# Mutating a nanobody against integration host factor subunit alpha

The surface this nanobody covers on integration host factor subunit alpha is largely helical and hydrophobic, edged by charged side chains, the N-terminal tail and a nearby strand. Every structure and binding outcome described here comes from computation, with nothing measured.

Target sequence: MALTKAEMSEYLFDKLGLSKRDAKELVELFFEEIRRALENGEQVKLSGFGNFDLRDKNQRPGRNPKTGEDIPITARRVVTFRPGQKLKSRVENASPKDE

Starting nanobody: EVQLLESGGGLVQAGDSLRLSCAASGRIFSISIMGWFRQAPGKEREFVAAIMGLSGLTYYADSVKGRFTISRDNAKNTVYLQMNSLKPEDTAIYYCAAIIFHFDPDGEVRPISVYWGQGTQVTVSS

Predicted structure:
Amino acid sequence: MALTKAEMSEYLFDKLGLSKRDAKELVELFFEEIRRALENGEQVKLSGFGNFDLRDKNQRPGRNPKTGEDIPITARRVVTFRPGQKLKSRVENASPKDE
Amino acid sequence: EVQLLESGGGLVQAGDSLRLSCAASGRIFSISIMGWFRQAPGKEREFVAAIMGLSGLTYYADSVKGRFTISRDNAKNTVYLQMNSLKPEDTAIYYCAAIIFHFDPDGEVRPISVYWGQGTQVTVSS
Repeated sequence: MALTKAEMSEYLFDKLGLSKRDAKELVELFFEEIRRALENGEQVKLSGFGNFDLRDKNQRPGRNPKTGEDIPITARRVVTFRPGQKLKSRVENASPKDE
Repeated sequence: EVQLLESGGGLVQAGDSLRLSCAASGRIFSISIMGWFRQAPGKEREFVAAIMGLSGLTYYADSVKGRFTISRDNAKNTVYLQMNSLKPEDTAIYYCAAIIFHFDPDGEVRPISVYWGQGTQVTVSS
């Protein structure tokens, strides 16, 4: 079961006696830490879940579908998730979440 | 398993400085949170400061911001709390903590592991 940011915050509030504000901020910093590690080309393993990887997407031509205006699709870094073997078997029985 | 050992506490006068140390042994994941908490007599334990295990980003409780600085030395597996401009209300037992997030794909368990040191007393007299 994946924990949401809200569930992590609630756990820190309940178990550690943090204020709700402090708990939320620590969870945000934890995810920022994961993001920075991935941006530096490191893999981040979460026990039992798999790996987060970063992939760079290059800028390419694009178009606003509502206006027809040419708007380049900007280069960006996206996170991809490769489930581990244990998580793969569970996903077959549940809807995966994108993004 | 993680073991934490605090040191550096003592009796000081208001306005003085102290540096606490927390030596960690055992396996600590690079993406853990290390932090300091304190508990004054008759009060609940409160958060003081935290530092992220990989990035070194820091976060402070409002009551200590600008006076306390958390830092780490990865080579020594040690976290420090530099406490400046100490006040009598800073008197407490200071605890080092390691907070490790786990994800269990089998489970209904949300396994956040929290490891505590034994604590070190800081007493600030006026």

Numbering runs sequentially along each chain, without an antibody scheme. At the start, binder CDR2 lies against target L29 and E33, the framework covers target L16 and L18, and CDR3 reaches target M8, L12 and F30. Each round mutates the best design so far and is compared with it. Mutated residues are always the binder's, and the partners they touch are the target's.

## Round 1: F29S and D106N

F29 in CDR1 has no steady partner, while D106 in CDR3 forms a salt bridge with target K86. Predicted binding is essentially unchanged, and the starting design stays. Neither new residue makes a lasting contact, suggesting that the salt bridge contributes little.

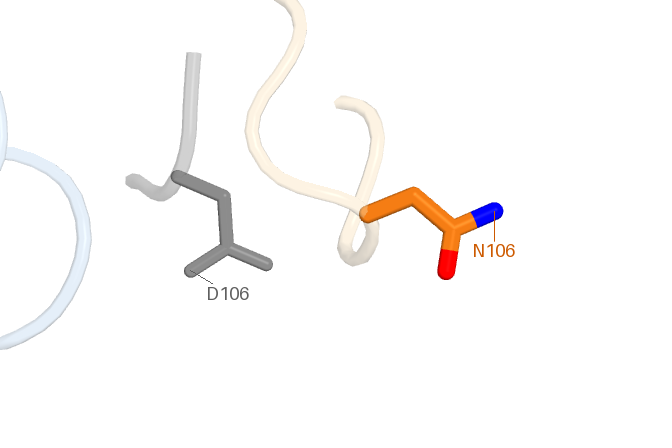
D106N with no target residue close enough to draw; close-ups show old side chains in gray, new ones in orange and target residues in blue. Dashes in these pictures mark polar contacts in a single prediction; the text counts only contacts that most of the models share.

## Round 2: L57I and F103L

L57 in CDR2 rests on target L29, E32 and R36, and F103 in CDR3 on L3, M8, L46 and F49. The pair is predicted to be neutral and is set aside. I57 retains only L29, while L103 meets L46, F52 and F81, perhaps trading one hydrophobic patch for a comparable one.

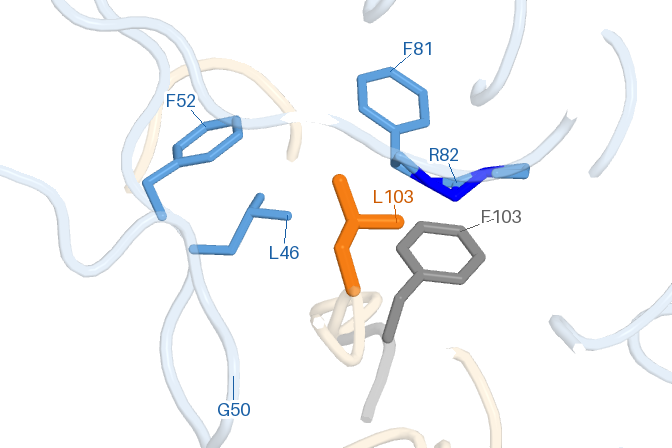
F103L near target L46, F52 and F81.

## Round 3: P105S and R110G

Within CDR3, P105 contacts target F49, and R110 lies against M1, L3 and E7. Predicted binding hardly moves, so neither mutation is kept. S105 only grazes F81 and P83, and G110 brushes M1 and L3. New hydrophobic contacts from binder I31 and I99 may offset the losses.

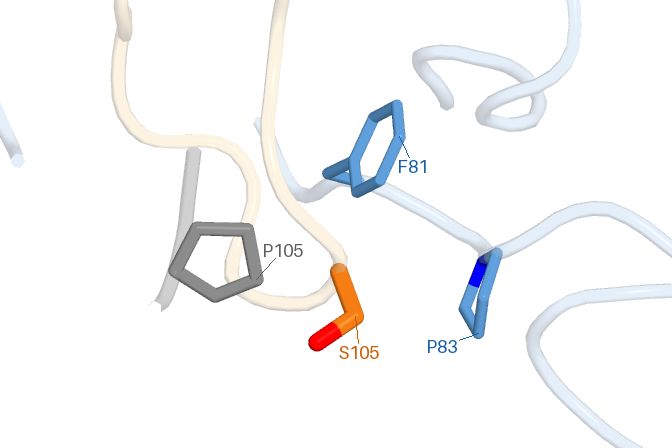
P105S beside target F81 and P83.

## Round 4: F103L and P111G

F103 sits against target L3, M8, L46 and F49, while P111, also in CDR3, has no steady partner. Predicted binding is stronger, and both mutations carry forward.

L103 contacts L46 and F49, and G111 lightly touches L3. Binder I31 also gains target L46, and binder I99 gains L12. Since F103L was part of a neutral pair in round 2, glycine's flexibility may help the loop settle, though neither mutation is tested alone.

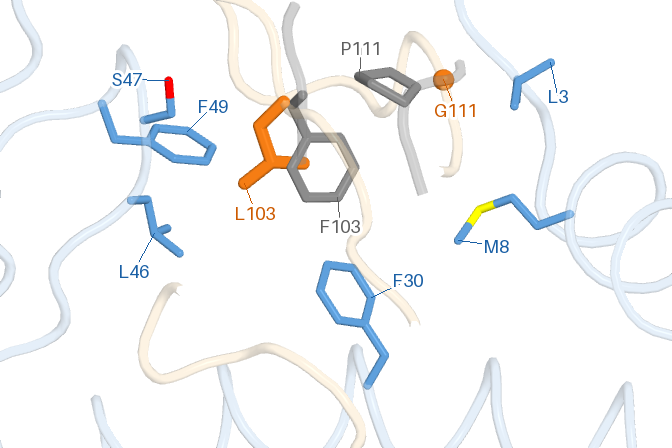
F103L and P111G with target L3, M8, F30, L46 and F49.

## Round 5: R110W and I112Y

R110 now skims target M1, A2 and L3, while I112 in CDR3 nestles against L3, M8 and Y11. The modelled interface deteriorates sharply, and the pair is dropped. No reliable binding arrangement emerges, so there are no new contacts to interpret. Bulky aromatics may crowd the target's N-terminal region.

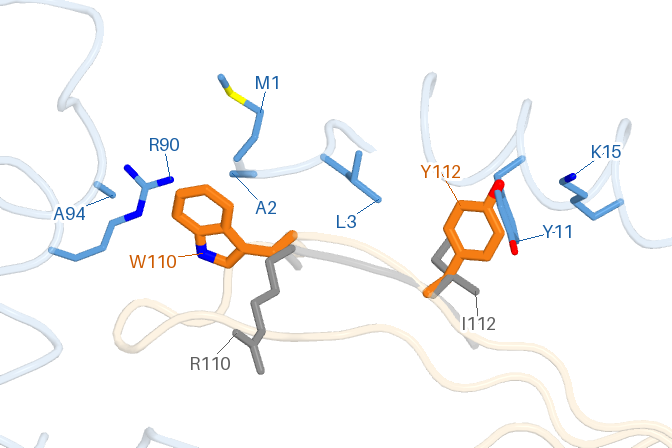
R110W and I112Y near target M1, A2, L3 and Y11.

## Round 6: L57I and D106N

Here L57 leans on target R36, and D106 just reaches K88. The combination is computed to be favorable and becomes the best design so far.

I57 lies against L29, a plausible hydrophobic match, while N106 has no steady partner. Both mutations appeared in neutral pairs earlier, so their value may depend on each other or on the altered CDR3.

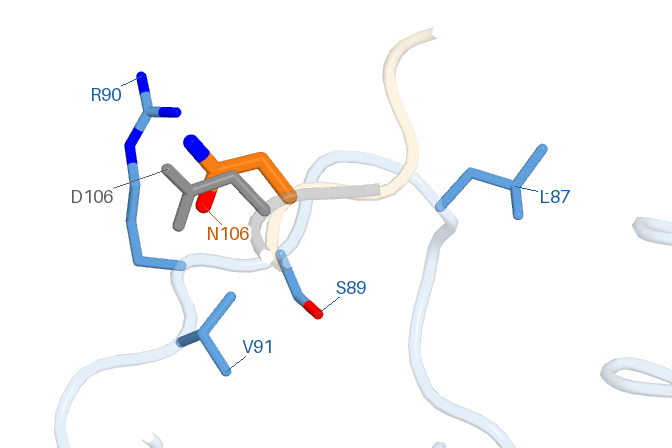
D106N near target L87, S89, R90 and V91.

## Round 7: F29V and L54T

F29 now touches target S47, and L54 in CDR2 lies against E33, hydrogen bonding to it through the backbone. Predicted binding is about the same, and the pair is not adopted. The binder shifts and V29 has no steady partner, but T54 preserves both interactions with E33, as expected when the hydrogen bond needs no particular side chain.

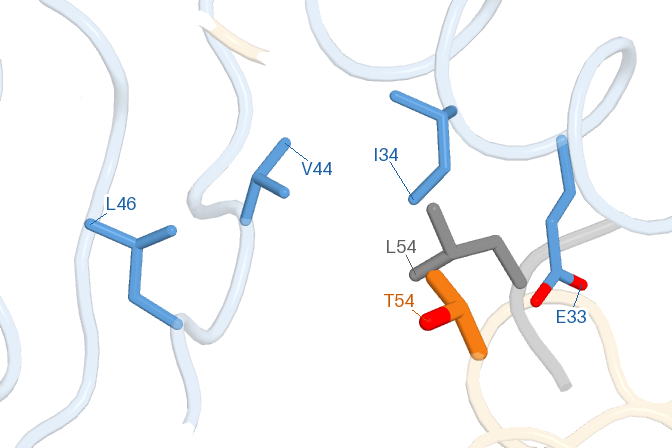
L54T with target E33, I34, V44 and L46.

## Round 8: L103F and R110D

L103 contacts target F49, and R110 rests on M1 and A2. Predicted binding is weaker, so both stay as they were. In a shifted pose, F103 meets F30 and L46, while D110 only brushes the N-terminal tail. Short, charged aspartate may cover that tail poorly, but the restored phenylalanine could also be responsible.

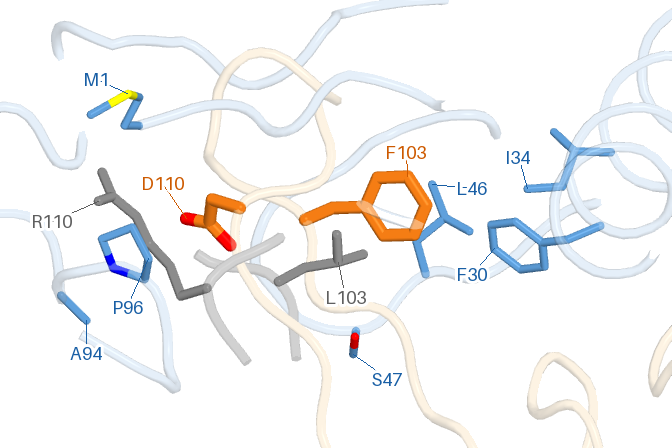
L103F and R110D with target M1, F30, I34 and L46.

## Round 9: L54F and N106A

L54 holds target E33 through packing and its backbone hydrogen bond, while N106 has no steady partner. These mutations are predicted to be deleterious and are discarded. F54 keeps E33 and adds R36 and A37, and A106 remains unpaired. However, the binder moves, and its V109 loses target F31, which may outweigh the added contact.

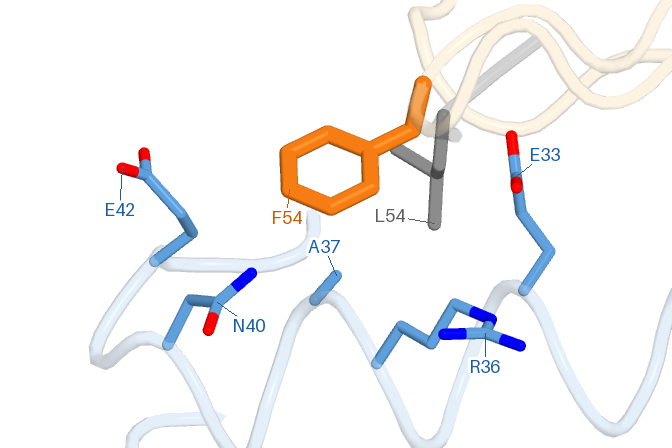
L54F beside target E33, R36 and A37.

## Round 10: F29R and F101Y

F29 touches target S47, and F101 in CDR3 sits against M8 and F30. Predicted binding is greatly reduced, and neither mutation survives.

R29 finds no steady partner, and Y101 keeps M8 and F30. As the pose shifts, binder R110 leaves target M1 and A2. Placing a hydroxyl in a hydrophobic site could be costly, although the arginine may share the blame.

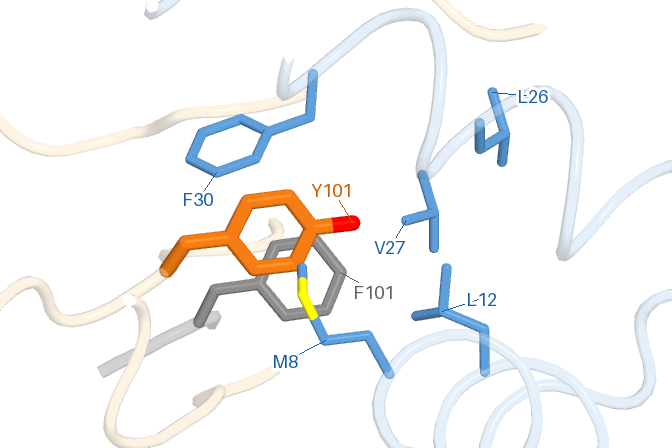
F101Y among target M8, L12, L26, V27 and F30.

## Round 11: F29Y and R110N

The outgoing F29 contacts target S47, and R110 contacts M1 and A2. The modelled interface deteriorates, leaving the best design so far in place. With the binder repositioned, Y29 grazes D56 and Q59, and N110 meets I71. These new partners apparently do not compensate for the old ones.

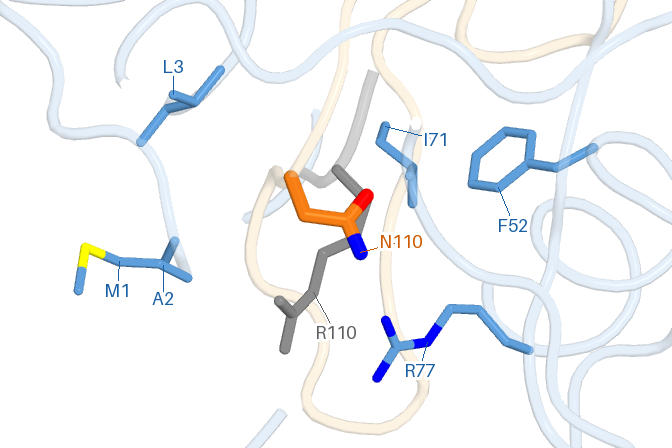
R110N with target M1, A2, L3 and I71.

## Round 12: L54K and I57M

In CDR2, L54 engages target E33, and I57 rests on L29. The pair is computed to be unfavorable and is rejected. The pose changes, K54 adds A37 and a salt bridge with E42, and M57 spreads across L29, E32, E33 and R36. These gains do not explain the result, though immobilizing long, flexible side chains may carry a cost.

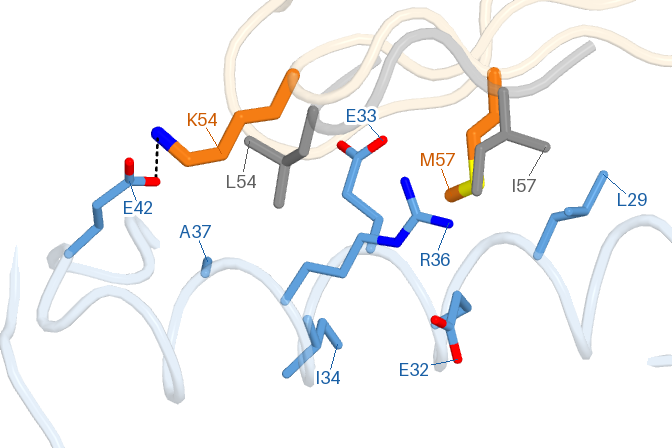
L54K and I57M with target L29, E32, E33, R36, A37 and E42.

## Round 13: L54S and R110K

L54 lies on target E33, and R110 on M1 and A2. Predicted binding is reduced, and the pair is left behind. S54 preserves the E33 interactions, but the binder shifts and K110 only skims the tail. Keeping the positive charge does not preserve arginine's packing here, though either mutation could account for the decline.

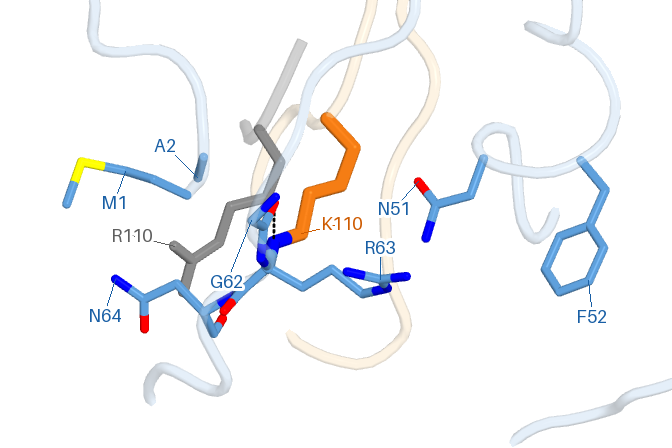
R110K near target M1 and A2.

## Round 14: G53R and R110V

G53 in CDR2 lightly touches target E33, while R110 covers M1 and A2. Predicted binding weakens, so neither mutation is retained. R53 forms no salt bridge with E33, and V110 keeps only M1. In the altered pose, binder V109 trades target F31 for F30, hinting at a less suitable CDR3 placement.

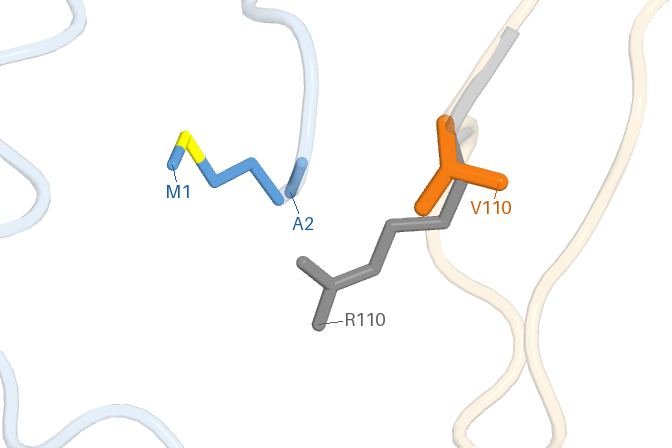
R110V beside target M1 and A2.

## Round 15: I28T and F29S

In CDR1, I28 has no steady partner, and F29 touches target S47. This pair is predicted to be beneficial, giving a new best design so far.

T28 remains unpaired, while S29 hydrogen bonds to K45. The binder shifts, bringing its F47 onto target L26 and its H102 onto S47, though its K65 approaches the like-charged R21. The hydrogen bond may help, but F29S did not form it in round 1, so context seems to matter, and T28 may contribute.

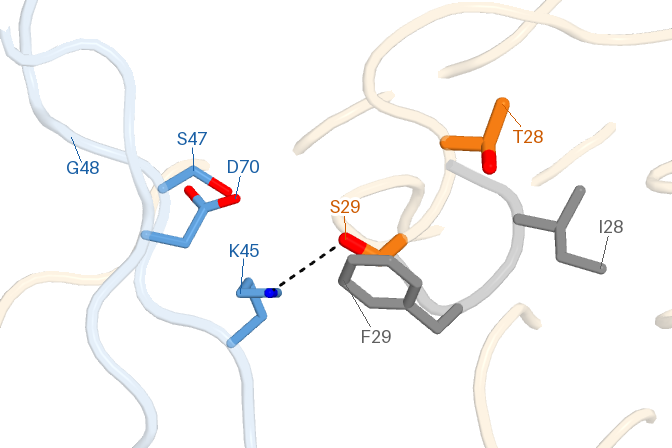
I28T and F29S near target K45, S47 and G48.

## Round 16: S32Q and V109I

S32 in CDR1 touches target F30. V109 in CDR3 contacts M8 and F31 and shares a backbone hydrogen bond with L3. Predicted binding is much weaker, and both mutations are dropped.

Q32 keeps F30, and I109 retains the hydrogen bond but now packs against L3, M8 and F30, losing F31. Binder F47 and I57 also lose target L26 and L29. The larger side chains may push the binder out of a close fit.

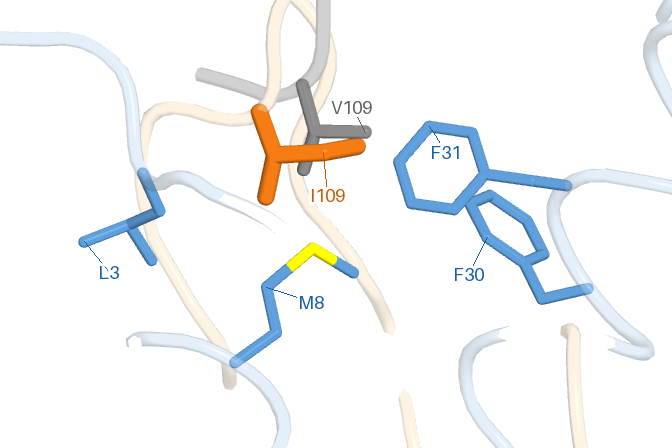
V109I with target L3, M8, F30 and F31.

## The resulting design

The best design overall comes from round 15 and carries I28T, F29S, L57I, F103L, D106N and P111G. Its predicted binding is much stronger than the starting design's, and its interface is modelled with confidence.

Final nanobody: EVQLLESGGGLVQAGDSLRLSCAASGRTSSISIMGWFRQAPGKEREFVAAIMGLSGITYYADSVKGRFTISRDNAKNTVYLQMNSLKPEDTAIYYCAAIIFHLDPNGEVRGISVYWGQGTQVTVSS

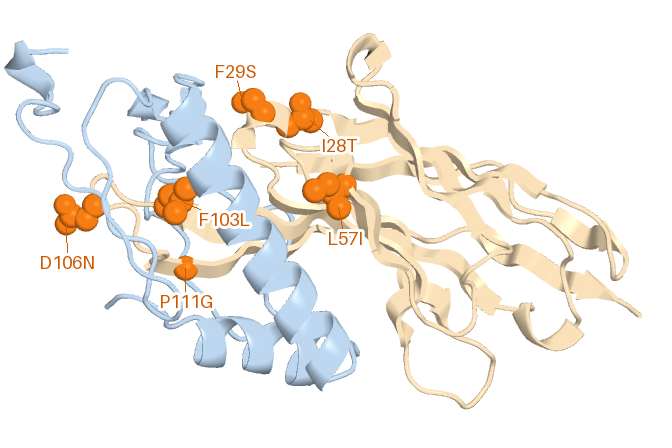
The final complex, with the target pale blue, the binder pale orange and side chains that differ from the start as orange spheres.

## What this target wants

The predictions favor hydrophobic side chains of well-matched size over the helices. Binder F101, L103, V109 and I112 cover target M8, Y11, L12, F30, F31 and I34, while M52 and I57 meet L29. Binder F37, F47, I99, V114 and W116, never mutated here, cover target L16, L18 and L26.

Polar contacts surround this core: binder S55 and the backbone of L54 bond to target E33, Y59 to D22, D62 to R21, S29 to K45, and the V109 backbone to L3. The models favor a small polar residue at binder position 29, leucine or threonine at 54, flexible glycine at 111, and keeping R110 against the target's N-terminal tail.

They disfavor added bulk at binder positions 32, 109 and 112, tyrosine at 101, and long or aromatic replacements at 53 and 54. Each warning rests on paired mutations and is therefore tentative. Extra contacts, even a new salt bridge, do not by themselves improve predicted binding.